Substitutions in a nanobody against the co-chaperonin GroES

On one face of this target a glutamate stands on a strand with its acidic side chain exposed, flanked by a lysine and greasy neighbors, so a binder has to answer a negative charge and an oily surface at the same spot. The target is GroES from a Chloroflexota bacterium, a member of the family that caps the GroEL folding chamber. The binder is a nanobody. Every structure and every verdict below is computed, with no experiment behind it, so whether any of these designs really binds is unknown.

Target, GroES: MATELKPLNDRIVIKPLQQEQVLSSGIVIPDSAKEKPQQGEVIAIGPGKRDDDGNRVPLDIEMGDRILYKKYTGQEIQIDNEDLIVLEEREVLAKLIV
Starting nanobody: QVQLVESGGGLVQAGGSLRLSCAASGSIFSILSEGWYRQAPGKQRELVATIKGSGRTGYADSVKGRFTISRDNAKNTVYLQMNSLKPEDTAVYYCRHSEARRLIFREYWGQGTQVTVSS

A model of the two together, with the target as the first chain:
């Protein structure tokens, strides 16, 4: 039986990726920053938070997006030797090339 | 395993056009993202254009309005139409393909194709 992880609400699952300095908008991360941001690729997304009327509010993140996130944020998990991170949408600093 | 073969590079005069192709074979997972990166001598590799499994595209500011990425799902091929080429577009262009099934992530890169834009 294959196991599948389904994020709830505004959570996403990312695969951490090796660092690439590809910033399409010219965003610069100072080397003096103590917590350099990390990159990951989104491999699963939740259905979105519910609004006051009970309707789902879709995430502004889709599968395949490359995102920046703060090092040591989110919940690290390991499934089938894949090292993954579960984040909330608000823990994403930016999307690269959108 | 997936293999990516780029083609369509070459020498072209400024203002000209080229169309790059990236043919993928052996994919059995769902496509997350495909795209093109480029690397000029002495510079870091930079992202040029992406197309998500959903069909949504993205472009680097330096190529917006000049380059168009597209996908032919029947041929498992991604194209980069490059118009109004400039000498600063000279680089080796690499295609990238990412895919996943459930939580298993795989990423592949092509070997690169040279694009040279002469003034």
């Amino acid at each position: 039986m294959a196991t599948e992880l389904k994020p709830l609400n505004d959570r996403i699952v990312i695969k951490p990726l090796q660092q690439e300095q590809v910033l399409s908008s010219g965003i610069v991360i100072p080397d003096s920053a103590k917590e350099k941001p990390q990159q990951g690729e989104v491999i699963a997304i939740g259905p979105g938070k519910r609004d006051d009327d009970g309707n789902r509010v879709p995430l502004d993140i889709e599968m395949g997006d490359r995102i920046l996130y703060k090092k040591y944020t989110g919940q690290e998990i390991q499934i089938d030797n894949e090292d993954l991170i579960v984040l909330e949408e608000r823990e994403v600093l930016a999307k690269l090339i959108v | 395993q997936v293999q990516l073969v780029e083609s369509g590079g070459g020498l072209v005069q400024a203002g000209g056009s080229l169309r790059l192709s990236c043919a993928a074979s052996g994919s059995i997972f769902s496509i997350l993202s495909e795209g093109w990166y480029r690397q000029a001598p002495g510079k870091q590799r930079e992202l040029v254009a992406t197309i998500k499994g959903s069909g949504r595209t993205g472009y680097a500011d330096s190529v917006k309005g000049r380059f168009t990425i597209s996908r032919d799902n029947a041929k498992n091929t991604v194209y980069l139409q490059m118009n109004s080429l400039k000498p600063e577009d000279t680089a080796v262009y690499y295609c990238r393909h990412s895919e996943a099934r459930r939580l298993i992530f795989r990423e592949y890169w092509g070997q690169g194709t040279q694009v040279t834009v002469s003034s």

Residues are counted sequentially along each chain as shown, not by an antibody numbering scheme. The glutamate is target E41. In the starting model, binder R96 forms a salt bridge with it, S98 hydrogen-bonds to it, and F105 packs across it and onto target K15, L17 and I43. Beside F105, binder L103 covers target L5, I43, I79 and L84. L32 rests on I43, M63 and G64. At the edge, the positive binder residues K52, R56 and R102 pair with target D65, E62 and E4. Each mutant below is built on the incumbent, the best design so far, and replaces it only if predicted to be better. The starting nanobody is the first incumbent.

The first mutant carries S33->L, T50->D and Y59->P. In the incumbent, S33 makes slight contact with target E41 and G64, while T50 and Y59 only graze I97. Checked in silico, the triple substitution looks like a binder downgrade, and the incumbent stays. L33 now packs on E41 and R66, D50 forms a salt bridge with R66, and P59 brushes V98, but R102 loses its salt bridge with E4. A greasy leucine against two charged residues is a poor match, which may contribute.

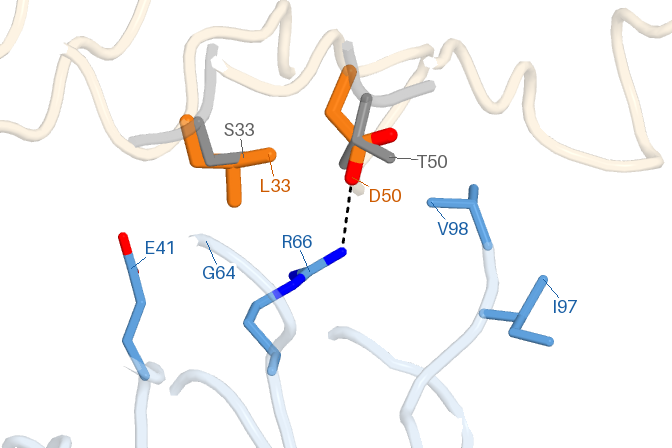
S33->L and T50->D in close-up, with the old side chains gray, the new ones orange and target residues E41, G64, R66, I97 and V98 blue. In every panel, a dashed line is a polar contact in that particular model; the text counts only contacts that most of the models share.

The next mutant combines R56->K with L103->P. R56 packs on target E62 and pairs with its charge, close to the like-charged K95; L103 fills the greasy area around L5, I43, I79 and L84. What the pair does, basically, is reduce predicted binding, so the incumbent is unchanged. K56 keeps both the packing and the salt bridge with E62, whereas P103 reaches only I79. The likelier weakness is therefore the lost greasy contact at 103, though the two substitutions are not separated.

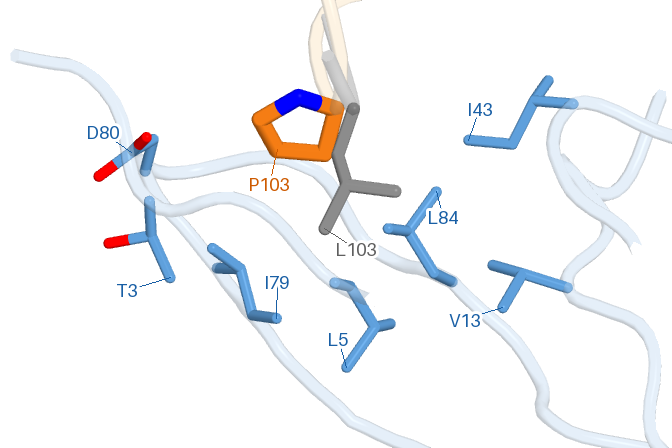
L103->P in close-up, with target residues T3, L5, V13, I43, I79, D80 and L84.

Now L32->R, R56->G and L103->Y are made together. They replace the leucine on I43, M63 and G64, the arginine paired with E62, and the leucine on L5, I43, I79 and L84. Of the two, the better predicted binder is the incumbent, by a wide margin. The model finds no placement for the mutant that can be trusted, so its new contacts cannot be read. One plausible factor is that glycine has no charge to offer E62.

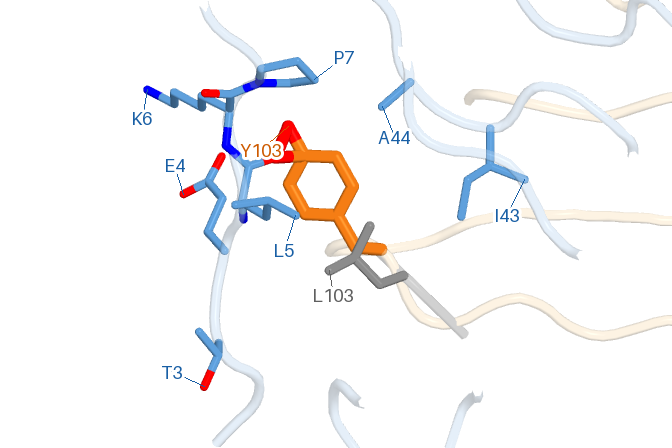
L103->Y in close-up, with target residues T3, E4, L5, K6, P7, I43 and A44.

Another triple mutant has S33->Y, G58->W and R102->Q. S33 lightly touches target E41 and G64, G58 grazes I97, and R102 packs on A2 and forms a salt bridge with E4. This mutant is likely to bind the target far less avidly than the incumbent, according to the prediction. Its placement is too uncertain to give contacts. Two small residues have become large aromatic ones, and the added bulk may not fit.

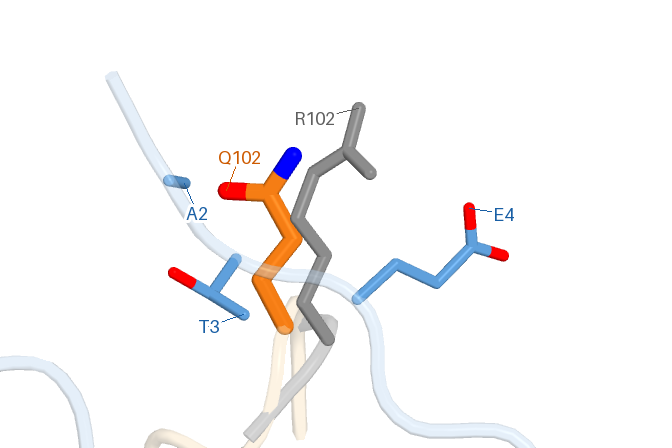
R102->Q in close-up, with target residues A2, T3 and E4.

K52->L, R56->L and R102->L remove three positive charges. K52 packs on target G64 and D65 and pairs with D65; R56 pairs with E62, and R102 with E4. Assessed computationally, the mutant underperforms the incumbent by a large margin. Again no dependable pose emerges. R56 losing its charge opposite E62 is a reasonable suspect, but the trial cannot single out any one of the three.

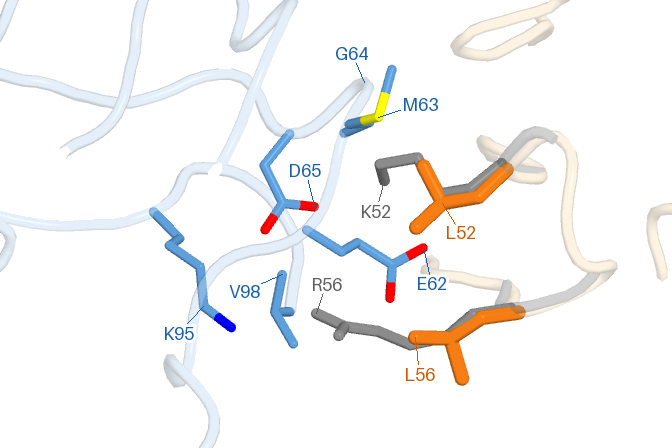
R56->L and K52->L laid onto the earlier design's pose, with target residues E62, M63, G64, D65, K95 and V98.

The next pair is L32->F and F105->I. L32 sits on target I43, M63 and G64, and F105 lies over K15, L17, E41 and I43. Checked in silico, this looks like a severe binder downgrade. The model cannot settle the complex, so the contacts stay unknown. Isoleucine is smaller than phenylalanine and has no aromatic ring, so it probably covers less of that surface.

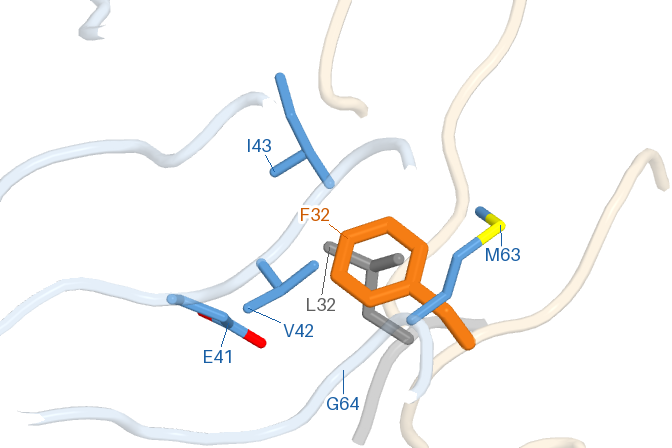
L32->F in close-up, with target residues E41, V42, I43, M63 and G64.

L32->F returns, this time with Y59->W and S98->Y. L32 has the contacts just described, Y59 grazes target I97, and S98 hydrogen-bonds to E41. What this trio does, basically, is sharply reduce predicted binding. No reliable arrangement is available to inspect. Serine is small, and a tyrosine in its place at 98 may be too bulky for the space beside E41.

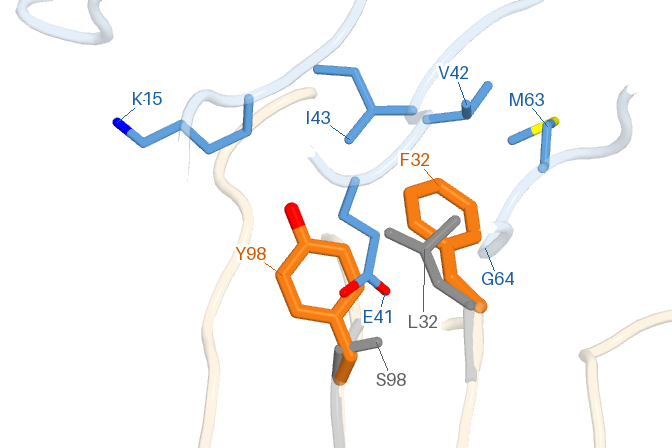
L32->F and S98->Y laid onto the earlier design's pose, with target residues K15, E41, V42, I43, M63 and G64.

L32->Y and L103->F put aromatic rings in place of two leucines, one on target I43, M63 and G64, the other on L5, I43, I79 and L84. Of the two, the incumbent is predicted to be much the better binder. The mutant's pose is not trustworthy. Both new side chains are larger than leucine, so crowding is a fair guess, at either position or both.

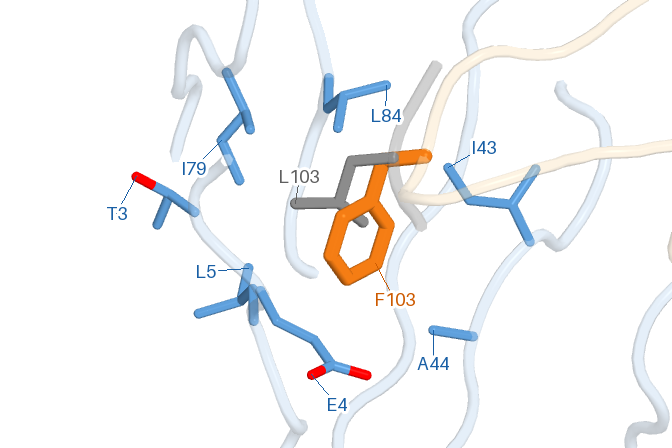
L103->F in close-up, with target residues T3, E4, L5, I43, A44, I79 and L84.

A quieter-looking pair is S33->T and E107->L. S33 lightly touches target E41 and G64, and E107 grazes R66. The mutant is likely to bind far less avidly than the incumbent, by the model's reckoning. T33 keeps the same light contacts, L107 shifts to a slight touch on E20, and R102 loses its salt bridge with E4. These changes look too small to explain so large a drop.

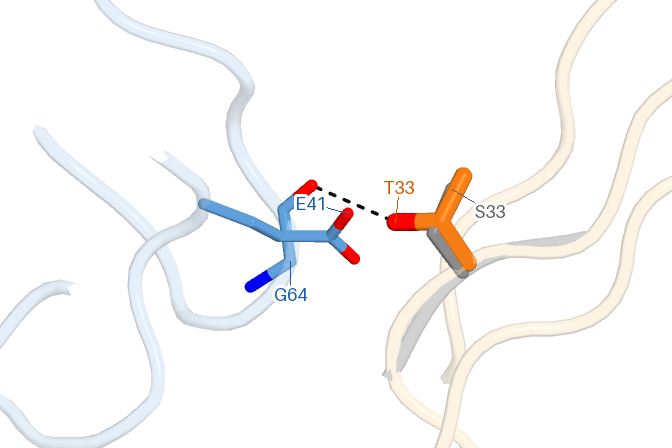
S33->T in close-up, with target residues E41 and G64.

R96->K and S98->T both fall on the residues that meet target E41: R96 through a salt bridge, with like-charged R66 nearby, and S98 through a hydrogen bond. Assessed computationally, the mutant underperforms the incumbent. T98 keeps the hydrogen bond and adds packing on E41, but K96 no longer pairs with E41 and still sits near R66. The salt bridges from K52 to D65 and from R102 to E4 also disappear. Fewer opposite-charge pairs is the likely cost.

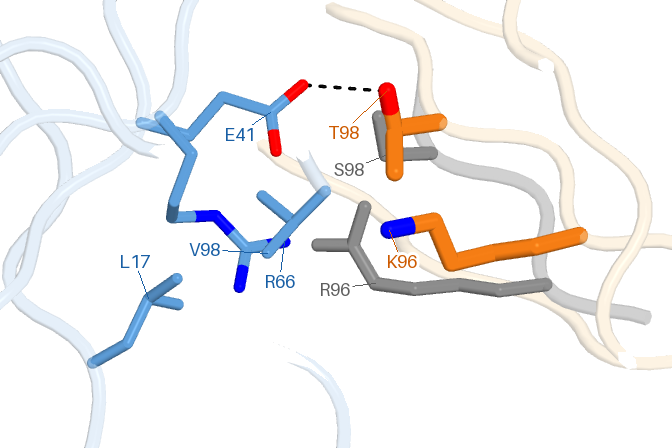
R96->K and S98->T in close-up, with target residues L17, E41, R66 and V98.

L103->V and F105->Y change the two greasy neighbors together. L103 packs on target L5, I43, I79 and L84; F105 packs on K15, L17, E41 and I43. Checked in silico, the pair looks like a binder upgrade, and this mutant becomes the incumbent. V103 now packs on T3, I79, D80 and L84 and shares a backbone-to-backbone hydrogen bond with T3. Y105 keeps all of F105's packing, hydrogen-bonds to E41, and makes a backbone hydrogen bond to E82. Tyrosine's hydroxyl probably helps by giving E41 a polar partner, though the credit cannot be divided between the two substitutions.

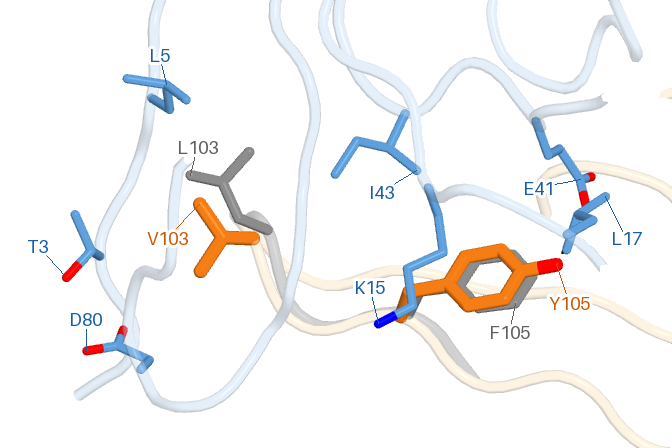
L103->V and F105->Y in close-up, with target residues T3, L5, K15, L17, E41, I43 and D80.

On this new incumbent come R96->V and Y105->V. R96 holds its salt bridge with target E41, and Y105 has the packing and hydrogen bonds just described. What the two valines do, basically, is greatly reduce predicted binding. No confident placement results. Valine has neither a charge nor a hydroxyl with which to answer E41, a likely handicap at both positions.

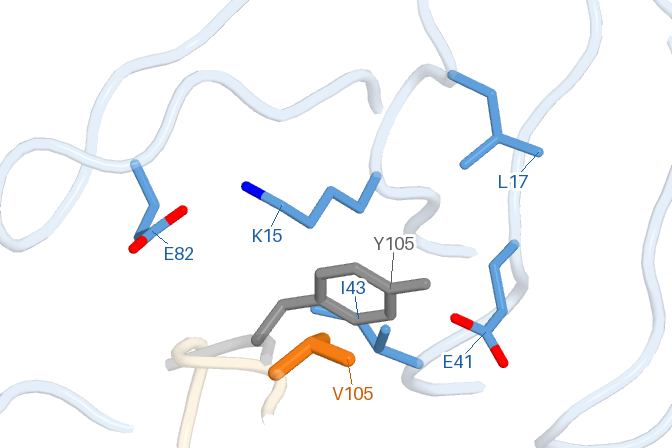
Y105->V in close-up, with target residues K15, L17, E41, I43 and E82.

G58->V is paired with R96->K. G58 only grazes target I97 and V98, while R96 forms the salt bridge with E41. Of the two, the incumbent is the better predicted binder. V58 does pack on I97, and Y37 gains contacts with V98, but K96 loses the pairing with E41 and stays close to R66. V103 also gives up its packing on T3 and D80, and Y105 its backbone hydrogen bond to E82. The missing salt bridge is a probable factor.

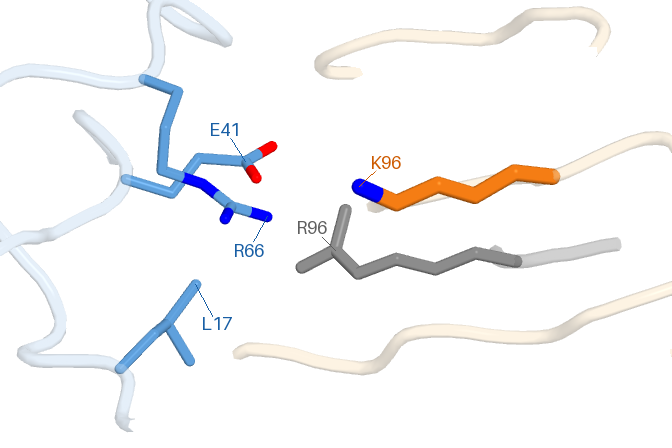
R96->K in close-up, with target residues L17, E41 and R66.

Y59->K and S98->G come next. Y59 lightly touches target I97, and S98 hydrogen-bonds to E41. The mutant is likely to bind less avidly than the incumbent, the prediction says. K59 gains a backbone-to-backbone hydrogen bond with V98, while G98 only skims E41, and Y105 loses its packing on I43 and its backbone hydrogen bond to E82. Glycine has no side chain to hydrogen-bond with E41, which probably matters.

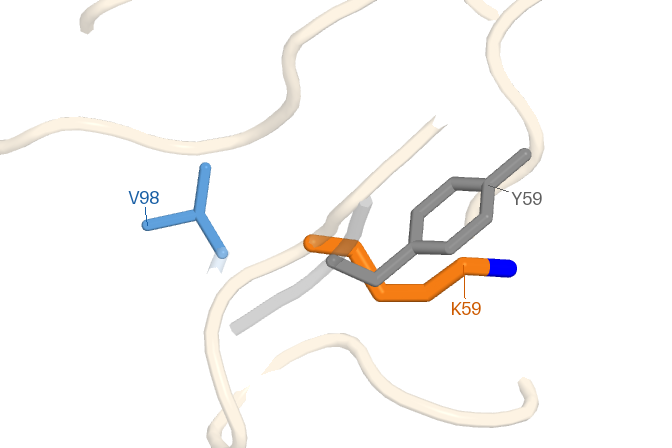
Y59->K in close-up, with target residue V98.

L32->R and G58->N follow. L32 packs on target I43, M63 and G64; G58 grazes I97 and V98. Assessed computationally, the mutant falls far short of the incumbent. R32 still packs on I43 and M63, and its side chain hydrogen-bonds to the backbone of I43; N58 packs on I97. Elsewhere, V103 loses T3 and Y105 its backbone hydrogen bond to E82. A charged side chain suits greasy I43 and M63 less well than leucine does, a likely part of the drop.

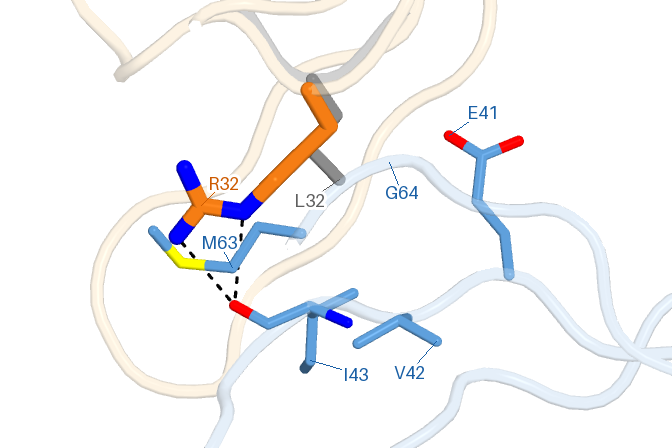
L32->R in close-up, with target residues E41, V42, I43, M63 and G64.

V103->G and Y105->F strike the same two positions as the incumbent's own changes. V103 packs on target T3, I79, D80 and L84, and Y105 packs and hydrogen-bonds around E41. Checked in silico, this looks like a steep binder downgrade. G103 is left with faint contacts to I43, E82 and L84, and F105 loses L17 and both hydrogen bonds. Glycine has no side chain to pack with, which is the simplest partial reason.

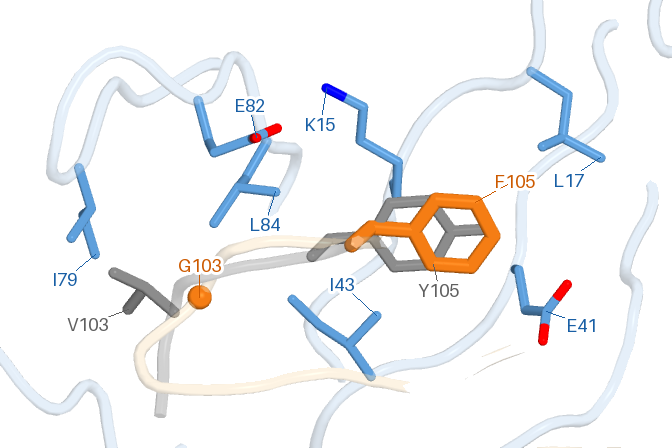
Y105->F and V103->G in close-up, with target residues K15, L17, E41, I43, I79, E82 and L84.

K52->L is now joined to Y105->F. K52 packs on target G64 and D65 and pairs with D65; Y105 has the role already described. What the pair does, basically, is strongly reduce predicted binding. L52 packs on E62 and G64 without the salt bridge, while F105 loses its contact with I43 and both hydrogen bonds. Phenylalanine lacks the hydroxyl that meets E41, a plausible cause, but K52->L is not cleared by this trial.

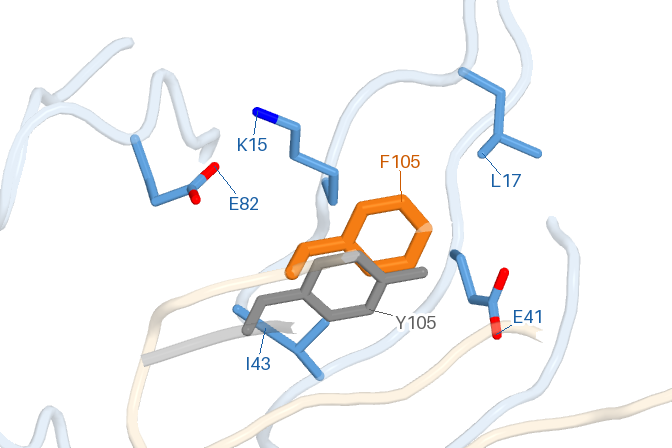
Y105->F in close-up, with target residues K15, L17, E41, I43 and E82.

K52->L appears again, with A100->I and R102->G. K52 pairs with target D65, A100 has no steady contact, and R102 packs on A2, T3 and E4 and pairs with E4. Of the two, the better predicted binder is the mutant, which becomes the incumbent. L52 packs on E62 and G64, I100 packs on I43, and G102 makes only light contact with A2, T3 and E4. The new greasy contact between I100 and I43 may help offset the two lost salt bridges, though the three substitutions are not separated.

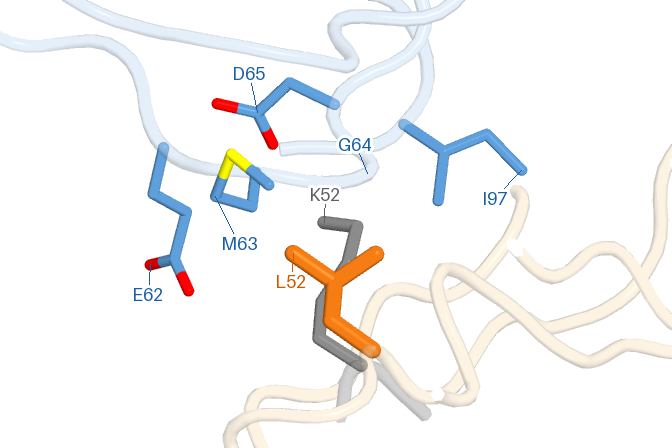
K52->L in close-up, with target residues E62, M63, G64, D65 and I97.

That mutant is the overall best, predicted to be far better than the starting nanobody. It differs from it by K52->L, A100->I, R102->G, L103->V and F105->Y.

Final nanobody: QVQLVESGGGLVQAGGSLRLSCAASGSIFSILSEGWYRQAPGKQRELVATILGSGRTGYADSVKGRFTISRDNAKNTVYLQMNSLKPEDTAVYYCRHSEIRGVIYREYWGQGTQVTVSS

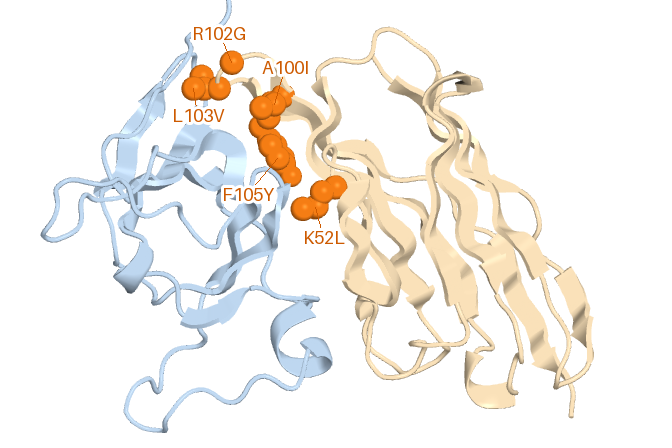
The whole final complex, target pale blue and binder pale orange, with the side chains that differ from the start shown as orange spheres.

What the predictions favor is a binder built around target E41. Position 105 wants an aromatic ring with a hydroxyl: tyrosine is in the best design, and phenylalanine, isoleucine and valine all appear in mutants that fare much worse. Position 96 wants arginine, since lysine loses the salt bridge with E41 both times, and 98 wants a small side chain that can hydrogen-bond, as serine does. Position 103 favors a compact greasy residue, valine, over proline, glycine or a large ring. Position 32 favors leucine, and 100 can add isoleucine against I43. At the edge, R56 is worth keeping opposite E62, while the charges at 52 and 102 look dispensable in the right company. Bulk or charge at 33, 58 and 59 is best avoided, as no change there accompanies a gain. Most of these substitutions were made in combination, so each preference is a lead rather than a proven rule.